Researcher: The target is a DUF86 domain-containing protein from Anaerolineae: MRSEAQYLIDMVEAADAVARFLDGIERDAFLQDELRQSAVIQKIGVIGEAAGKISPELRGRYPDVSWSKIVGMRNLLVHGYFSIKETIVWTTATQSVPQLRTRISKILVQEFGIKL

The starting binder is a nanobody, numbered sequentially rather than by an antibody scheme: EVQLVESGGGLVQPGGSLRLSCAASGRTDSRVAMAWFRQAPGQEREFVAGINWLKDKILYADSVRGRFTNSRDNSKNTLYLQMNSLRAEDTAVYYCAAEVGLFGGDDFRPSDIDYWGQGTLVTVSS

Backbone model:
């Protein structure tokens, strides 16, 4: 059985990487920085992929997390079906990802006793 | 920060029509979805209709399908809800809601809403 703890850890570590990539970076600078945008997008994709590997049973215990939307997010980024504006990436990385990081770290403690 | 202002609520007879508007302002360039919810007295907020323009998806609650129509202006800063064939059970405070960022989706869960308006009352009564 693949460890669900490792998938949750992957999500937290990717979220922390996003925070590091944006440390000291202003919104307008991010919007002009294609390299940093690409790095952030890659980490957001990791979060979505790892979320897709979490069992339905565990996801059902934490319905306050929008698992289906997080998983679906990766498909939008990877397949390029829509033009993704840098402003949307910025808001996701600075608002949604930190909130998710906090929630996932609590799940790690509650389910597995792991503190990151 | 997104600010949402609803308008168009009021008193209407059964079978009548109303058109609600929701004007969004502020940092709207990160908004990927907008929706209408409603709350009748003593009830939880329930989803009514939503648009996710990142996914080009429109969704309606079963209770309003065929009677209500969502639309947006060309700028996508104003969401409209055309409500036809109104019934007493449609009486509620109607709230505009917005999702920002890539975590927005097409299932419009209340826990996923980032910004709420203050609501506009719709009363359907003879």
């Amino acid at each position: 059985m693949r460890s669900e703890a490792q998938y949750l850890i992957d999500m937290v570590e990717a979220a922390d990487a996003v925070a590091r990539f944006l440390d000291g970076i202003e919104r307008d600078a991010f919007l002009q920085d294609e390299l940093r945008q690409s790095a952030v997008i890659q980490k957001i994709g990791v979060i979505g992929e790892a979320a897709g590997k979490i069992s339905p049973e565990l996801r059902g215990r934490y319905p306050d997390v929008s698992w289906s939307k997080i998983v679906g997010m990766r498909n939008l980024l990877v397949h390029g079906y829509f033009s993704i504006k840098e402003t949307i990436v910025w808001t996701t990385a600075t608002q949604s990802v930190p909130q998710l990081r906090t929630r996932i770290s609590k799940i790690l403690v509650q389910e597995f006793g792991i503190k990151l | 920060e997104v600010q949402l202002v609803e308008s168009g609520g009021g008193l209407v007879q059964p079978g009548g029509s109303l058109r609600l508007s929701c004007a969004a302002s502020g940092r709207t360039d990160s908004r990927v979805a907008m929706a209408w919810f409603r709350q009748a007295p003593g009830q939880e907020r329930e989803f009514v209709a939503g648009i996710n323009w990142l996914k080009d998806k429109i969704l309606y609650a079963d209770s309003v399908r065929g009677r209500f129509t969502n639309s947006r202006d060309n700028s996508k800063n104003t969401l409209y809800l055309q409500m036809n064939s109104l019934r007493a059970e449609d009486t509620a405070v109607y709230y505009c809601a917005a999702e920002v960022g890539l975590f927005g989706g097409d299932d419009f869960r209340p826990s996923d809403i980032d910004y709420w308006g203050q609501g506009t009352l719709v009363t359907v009564s003879s």

Where do they meet?

Modeller: On a mostly helical surface. The binder's CDR3 covers target Met73, Ile88 and Thr92 and places acidic residues around target Lys69, while CDR1 lies by target Arg27, Thr87 and Thr91. All structures and binding changes here are computed, not measured. Each variant is compared with the template, the best design so far.

Researcher: What does D112N do in CDR3?

Modeller: Predicted affinity decreases. Binder Asp112 forms a salt bridge with target Lys69 and a hydrogen bond to target Ser66. Asparagine has a similar shape but no charge, so the charge probably matters, though the variant cannot be placed reliably.

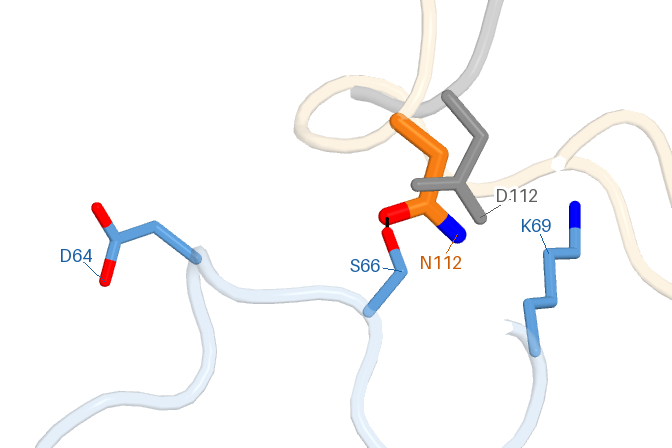
D112N near target Ser66 and Lys69, with the old side chain gray, the new one orange and target residues blue. Throughout, dashed lines are the polar contacts of just the one model drawn; the description keeps to bonds found in a majority of the models.

Researcher: And G104R, in the same loop?

Modeller: It lowers predicted affinity. Binder Gly104 just grazes target Lys69, so arginine may bring bulk and positive charge too near that lysine. The variant's pose is too uncertain to confirm this.

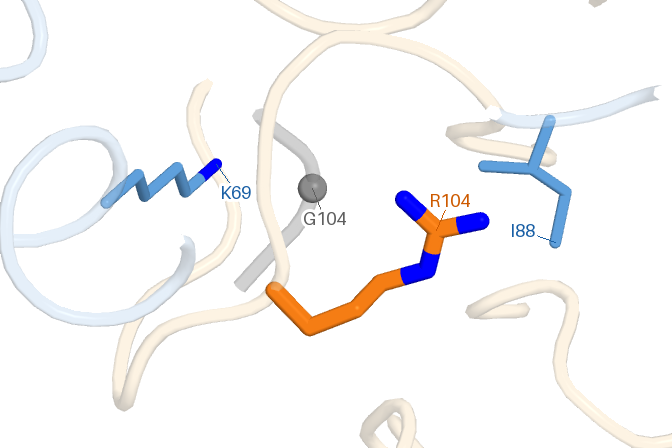
G104R with target Lys69 and Ile88.

Researcher: What about V32S in CDR1?

Modeller: Predicted affinity increases greatly, and this becomes the template. Binder Val32 rests against target Ile88, whereas serine makes no lasting contact. Binder Phe103 gains contact with target Lys69, but binder Ser30 loses its hydrogen bond to target Thr91, and binder Lys55 leaves target Leu76. These contacts don't explain the gain; perhaps the smaller residue lets the loops settle differently.

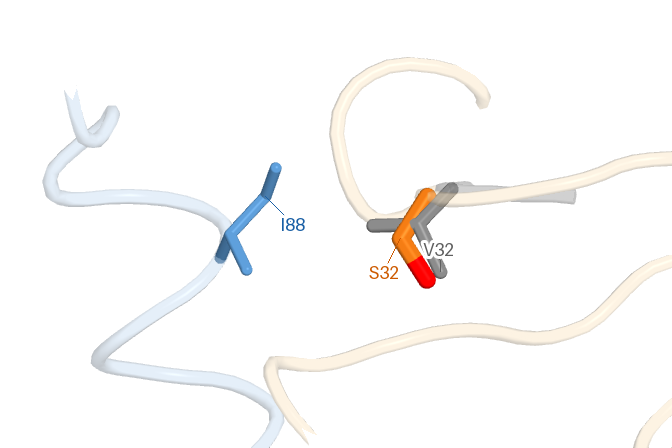
V32S beside target Ile88.

Researcher: How does nearby S30R fare?

Modeller: There is a large decrease in predicted affinity. Binder Ser30 sits against target Thr91. A long, positive side chain may fit poorly there, with target Arg27 and Lys85 in the area, but no dependable pose emerges.

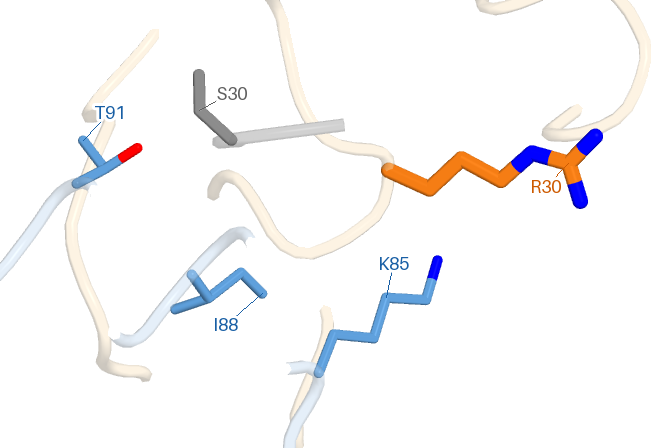
S30R laid onto the earlier design's pose, with target Lys85, Ile88 and Thr91.

Researcher: What happens with R31V+G104T, spanning CDR1 and CDR3?

Modeller: Predicted affinity increases, so both swaps join the template. Binder residue 31 only brushes target Ile88 before and after, and Thr104 lightly touches target Lys69 and Leu76. Elsewhere, binder Asp107 regains a salt bridge with target Lys69, and binder Phe103 trades contact with that lysine for target Leu100. The benefit may therefore be indirect, and neither swap can be credited alone.

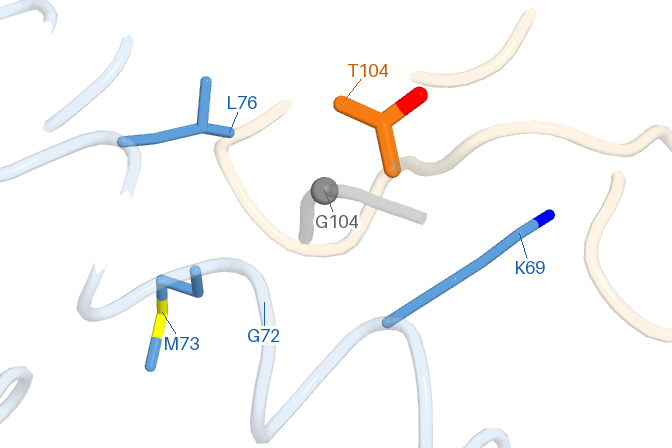
G104T with target Lys69, Gly72, Met73 and Leu76.

Researcher: And S30D+F103P?

Modeller: Predicted affinity decreases sharply. Binder Asp30 hydrogen-bonds to target Thr91 and touches Thr87. However, binder Phe103 lies among target Ile70, Met73, Thr92, Ser96 and Leu100, while proline scarcely reaches target Lys69. Binder Asp107 also loses its bonds to that lysine. Vacating the largely nonpolar patch is a plausible cause, though the swaps come together.

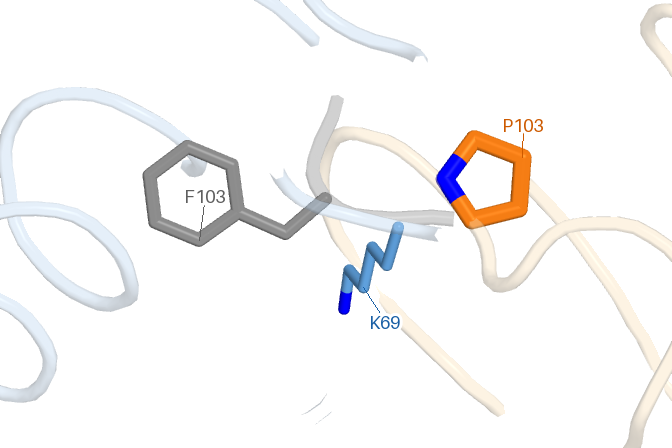
F103P near target Lys69, with the old binder laid onto the new pose.

Researcher: What does G101Y do in CDR3?

Modeller: It brings a large drop in predicted affinity. Binder Gly101 skims target Ile88, Thr91 and Thr92, whereas tyrosine lies against target Ser96. Despite that new contact, the loop may need glycine's small size or backbone freedom to sit closely on the helix.

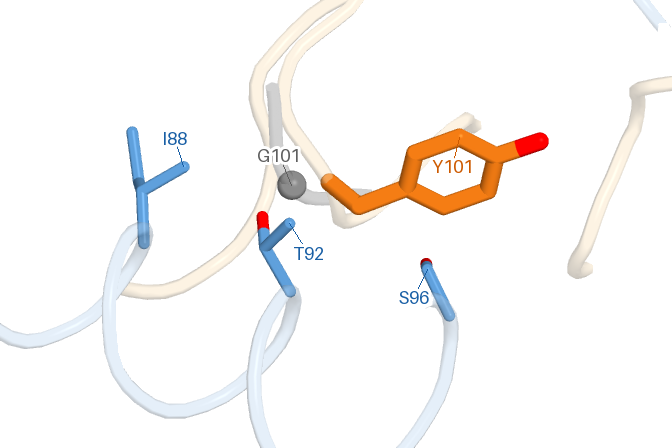
G101Y with target Ile88, Thr92 and Ser96.

Researcher: What about S30D alone?

Modeller: Predicted affinity is essentially unchanged, and the template stays. Binder Asp30 hydrogen-bonds to target Thr91 and forms a salt bridge with target Arg27, but binder Asp29 loses its own bridge to that arginine. It looks like an exchange with no net gain. It also points to the proline, alone or in combination, as the trouble in S30D+F103P.

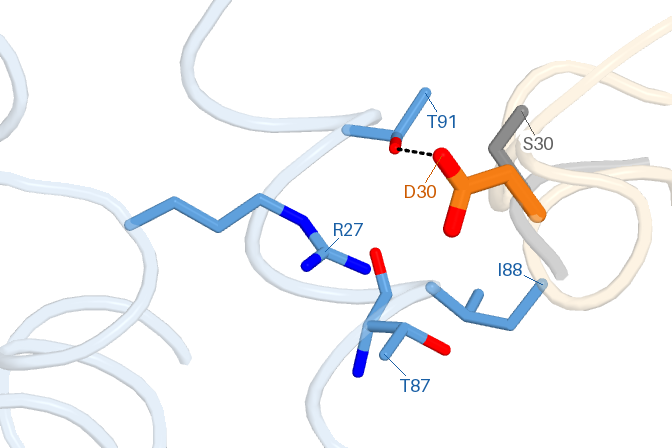
S30D with target Arg27, Thr87, Ile88 and Thr91.

Researcher: And Y115R, at the end of CDR3?

Modeller: Here predicted affinity decreases. Tyrosine and arginine both make only glancing contact with target Gln95. Further away, binder Asp107 loses its salt bridge and backbone hydrogen bond to target Lys69, so the swap may shift the loop.

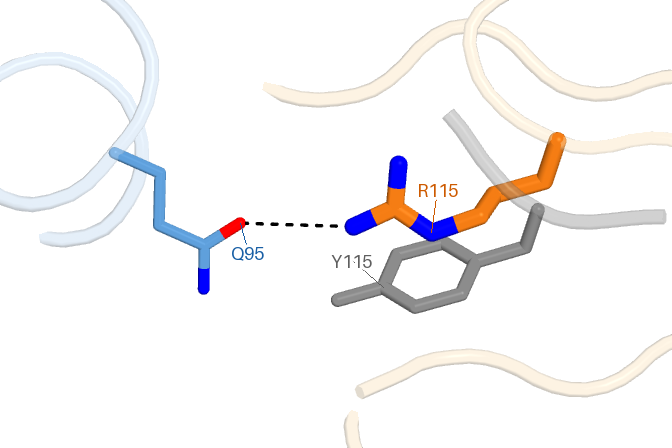
Y115R beside target Gln95.

Researcher: How does F103P+S111R compare?

Modeller: Predicted affinity holds about level, so neither swap is kept. This time binder Pro103 sits against target Lys69, Ile70 and Met73. Binder Arg111 grazes target Pro63 and Asp64, where serine has no stable contact. Binder Leu102 gains a backbone hydrogen bond to target Ser96 but leaves Ile84 and Ile88, and the Asp107 bridge disappears. Proline thus seems tolerable when it still covers part of the nonpolar patch, though the arginine's role is unresolved.

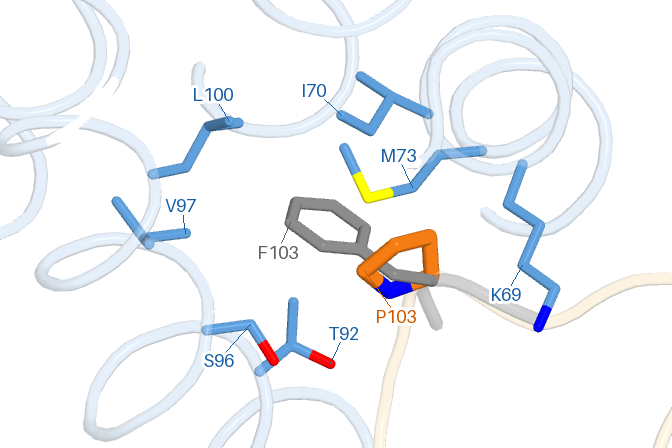
F103P with target Lys69, Ile70, Met73 and Leu100.

Researcher: What about D56G in CDR2?

Modeller: It makes no appreciable difference to predicted affinity and is not carried forward. Neither residue keeps any contact with the target, which fits a position outside the interface.

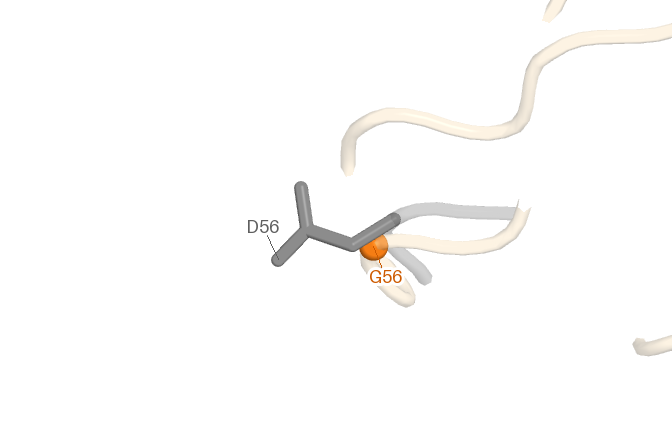
D56G, with no target residue close enough to be drawn.

Researcher: And V100A+L102I in CDR3?

Modeller: The pair decreases predicted affinity. Binder Val100 presses against target Thr91, which alanine hardly reaches. Binder Ile102 keeps leucine's contacts with target Met73, Leu77, Ile84 and Thr92 but loses Ile88. Both swaps thin the packing, so either could be responsible.

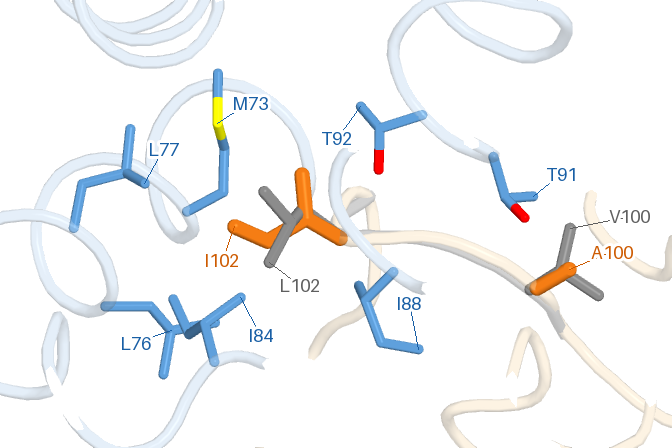
V100A+L102I with target Met73, Leu77, Ile84, Ile88, Thr91 and Thr92.

Researcher: What comes of D29S+R109E, in CDR1 and CDR3?

Modeller: A steep decrease in predicted affinity. Binder Ser29 keeps the backbone hydrogen bond to target Thr87 but lacks aspartate's salt bridge with target Arg27. Binder Arg109 donates a hydrogen bond to the backbone of target Pro63, which glutamate cannot do. Polar links vanish at opposite edges of the site, and their shares cannot be separated.

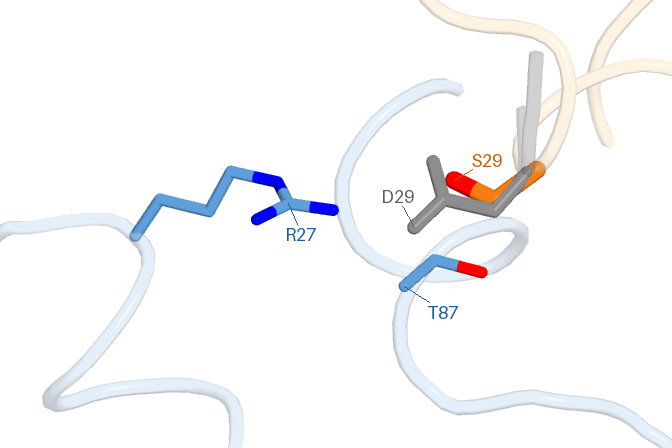
D29S with target Arg27 and Thr87.

Researcher: And D29S+G105H?

Modeller: Predicted affinity again falls a long way, with no trustworthy pose to inspect. Serine cannot form the salt bridge to target Arg27, and histidine adds bulk where binder Gly105 skirts target Lys69. The recurring D29S is suspect, but it never appears alone.

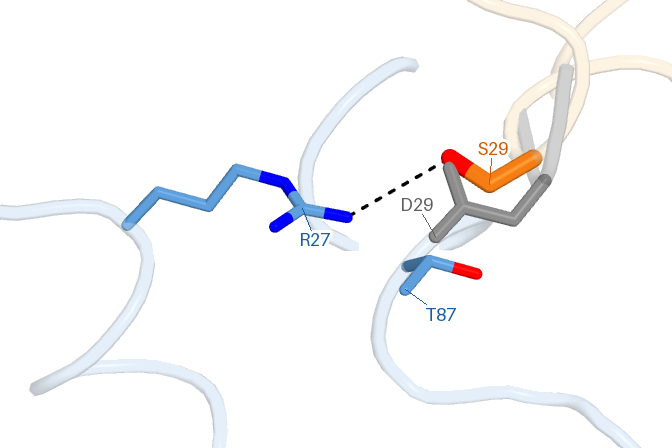
D29S from this pair, beside target Arg27 and Thr87.

Researcher: What does S30N do?

Modeller: Predicted affinity decreases. Binder Asn30 keeps serine's contact with target Thr91 and adds a hydrogen bond to it, so the contacts don't account for the loss. Possibly extra size has a cost here, which aspartate offsets by pairing with target Arg27.

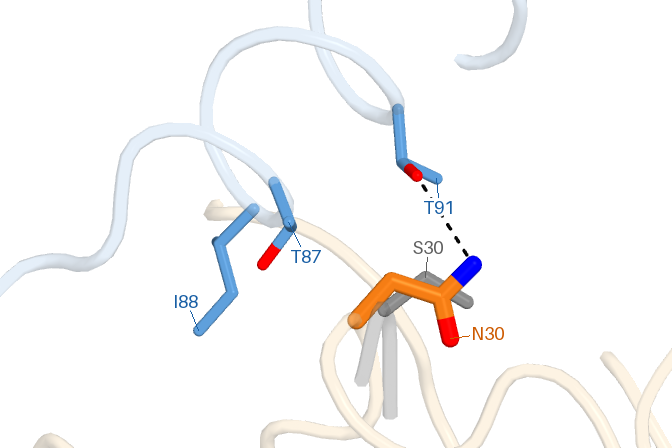
S30N with target Thr87, Ile88 and Thr91.

Researcher: And L102V?

Modeller: It causes a large decrease in predicted affinity. Binder Val102 retains the backbone hydrogen bond to target Thr92 and still meets Met73 and Ile84, but no longer reaches Leu77 or Ile88. Together with the isoleucine variant, this suggests the pocket needs leucine's reach and shape as well as a nonpolar side chain.

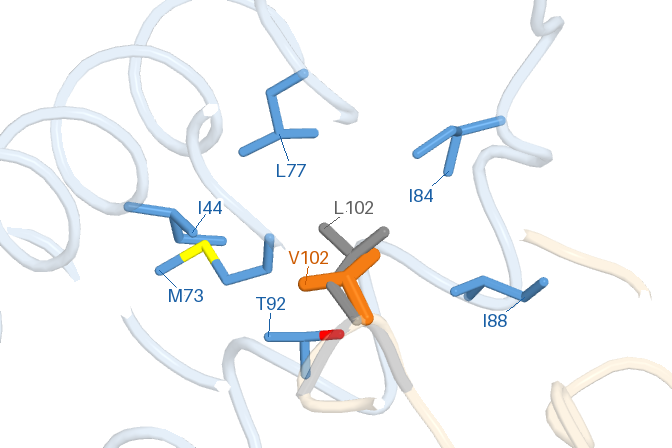
L102V among target Met73, Leu77, Ile84, Ile88 and Thr92.

Researcher: What about S30Y+D107S?

Modeller: Predicted affinity decreases greatly. Binder Tyr30 lies against target Thr91 as serine does, gaining nothing from its ring. Binder Ser107 loses aspartate's salt bridge and backbone hydrogen bond to target Lys69. Both the added bulk and the lost charge may contribute.

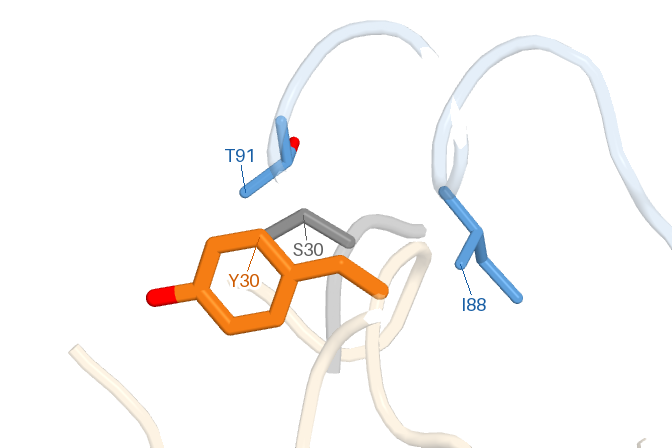
S30Y with target Ile88 and Thr91.

Researcher: Which design is best overall?

Modeller: The one carrying R31V+V32S+G104T, with far higher predicted affinity than the start and moderate confidence in its interface: EVQLVESGGGLVQPGGSLRLSCAASGRTDSVSAMAWFRQAPGQEREFVAGINWLKDKILYADSVRGRFTNSRDNSKNTLYLQMNSLRAEDTAVYYCAAEVGLFTGDDFRPSDIDYWGQGTLVTVSS

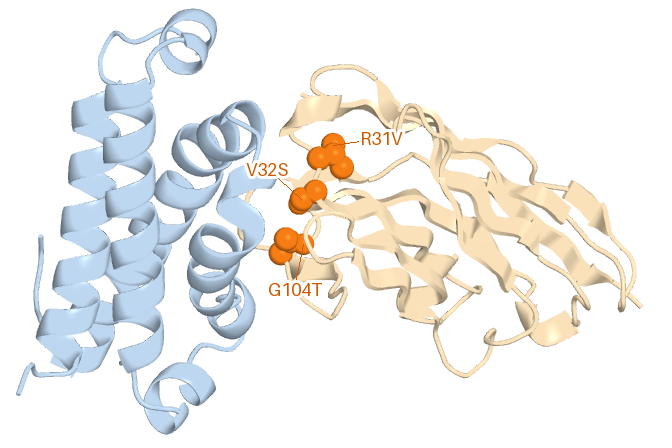
The whole final complex, with the target pale blue, the binder pale orange and side chains that differ from the start as orange spheres.

Researcher: So what does this target want from a binder?

Modeller: The predictions favor a nonpolar centre with polar anchors around it. Binder Leu102 fills the pocket of target Met73, Leu77, Ile84 and Ile88, while binder Phe103 covers target Ile70, Met73 and Leu100, a job proline only partly does and only in one pairing. Acidic binder residues 99, 107 and 112 surround target Lys69, with the most direct evidence for Asp112. At the edges, binder Asp29 pairs with target Arg27 and binder Arg109 bonds to the backbone of target Pro63, though their value is inferred from paired swaps.

On the binder, the predictions also favor serine at 32, serine or aspartate at 30, glycine at 101, and Val31 together with Thr104. They weigh against shortening Leu102, neutralizing Asp112, tyrosine at 101, and arginine at 30, 104 or 115.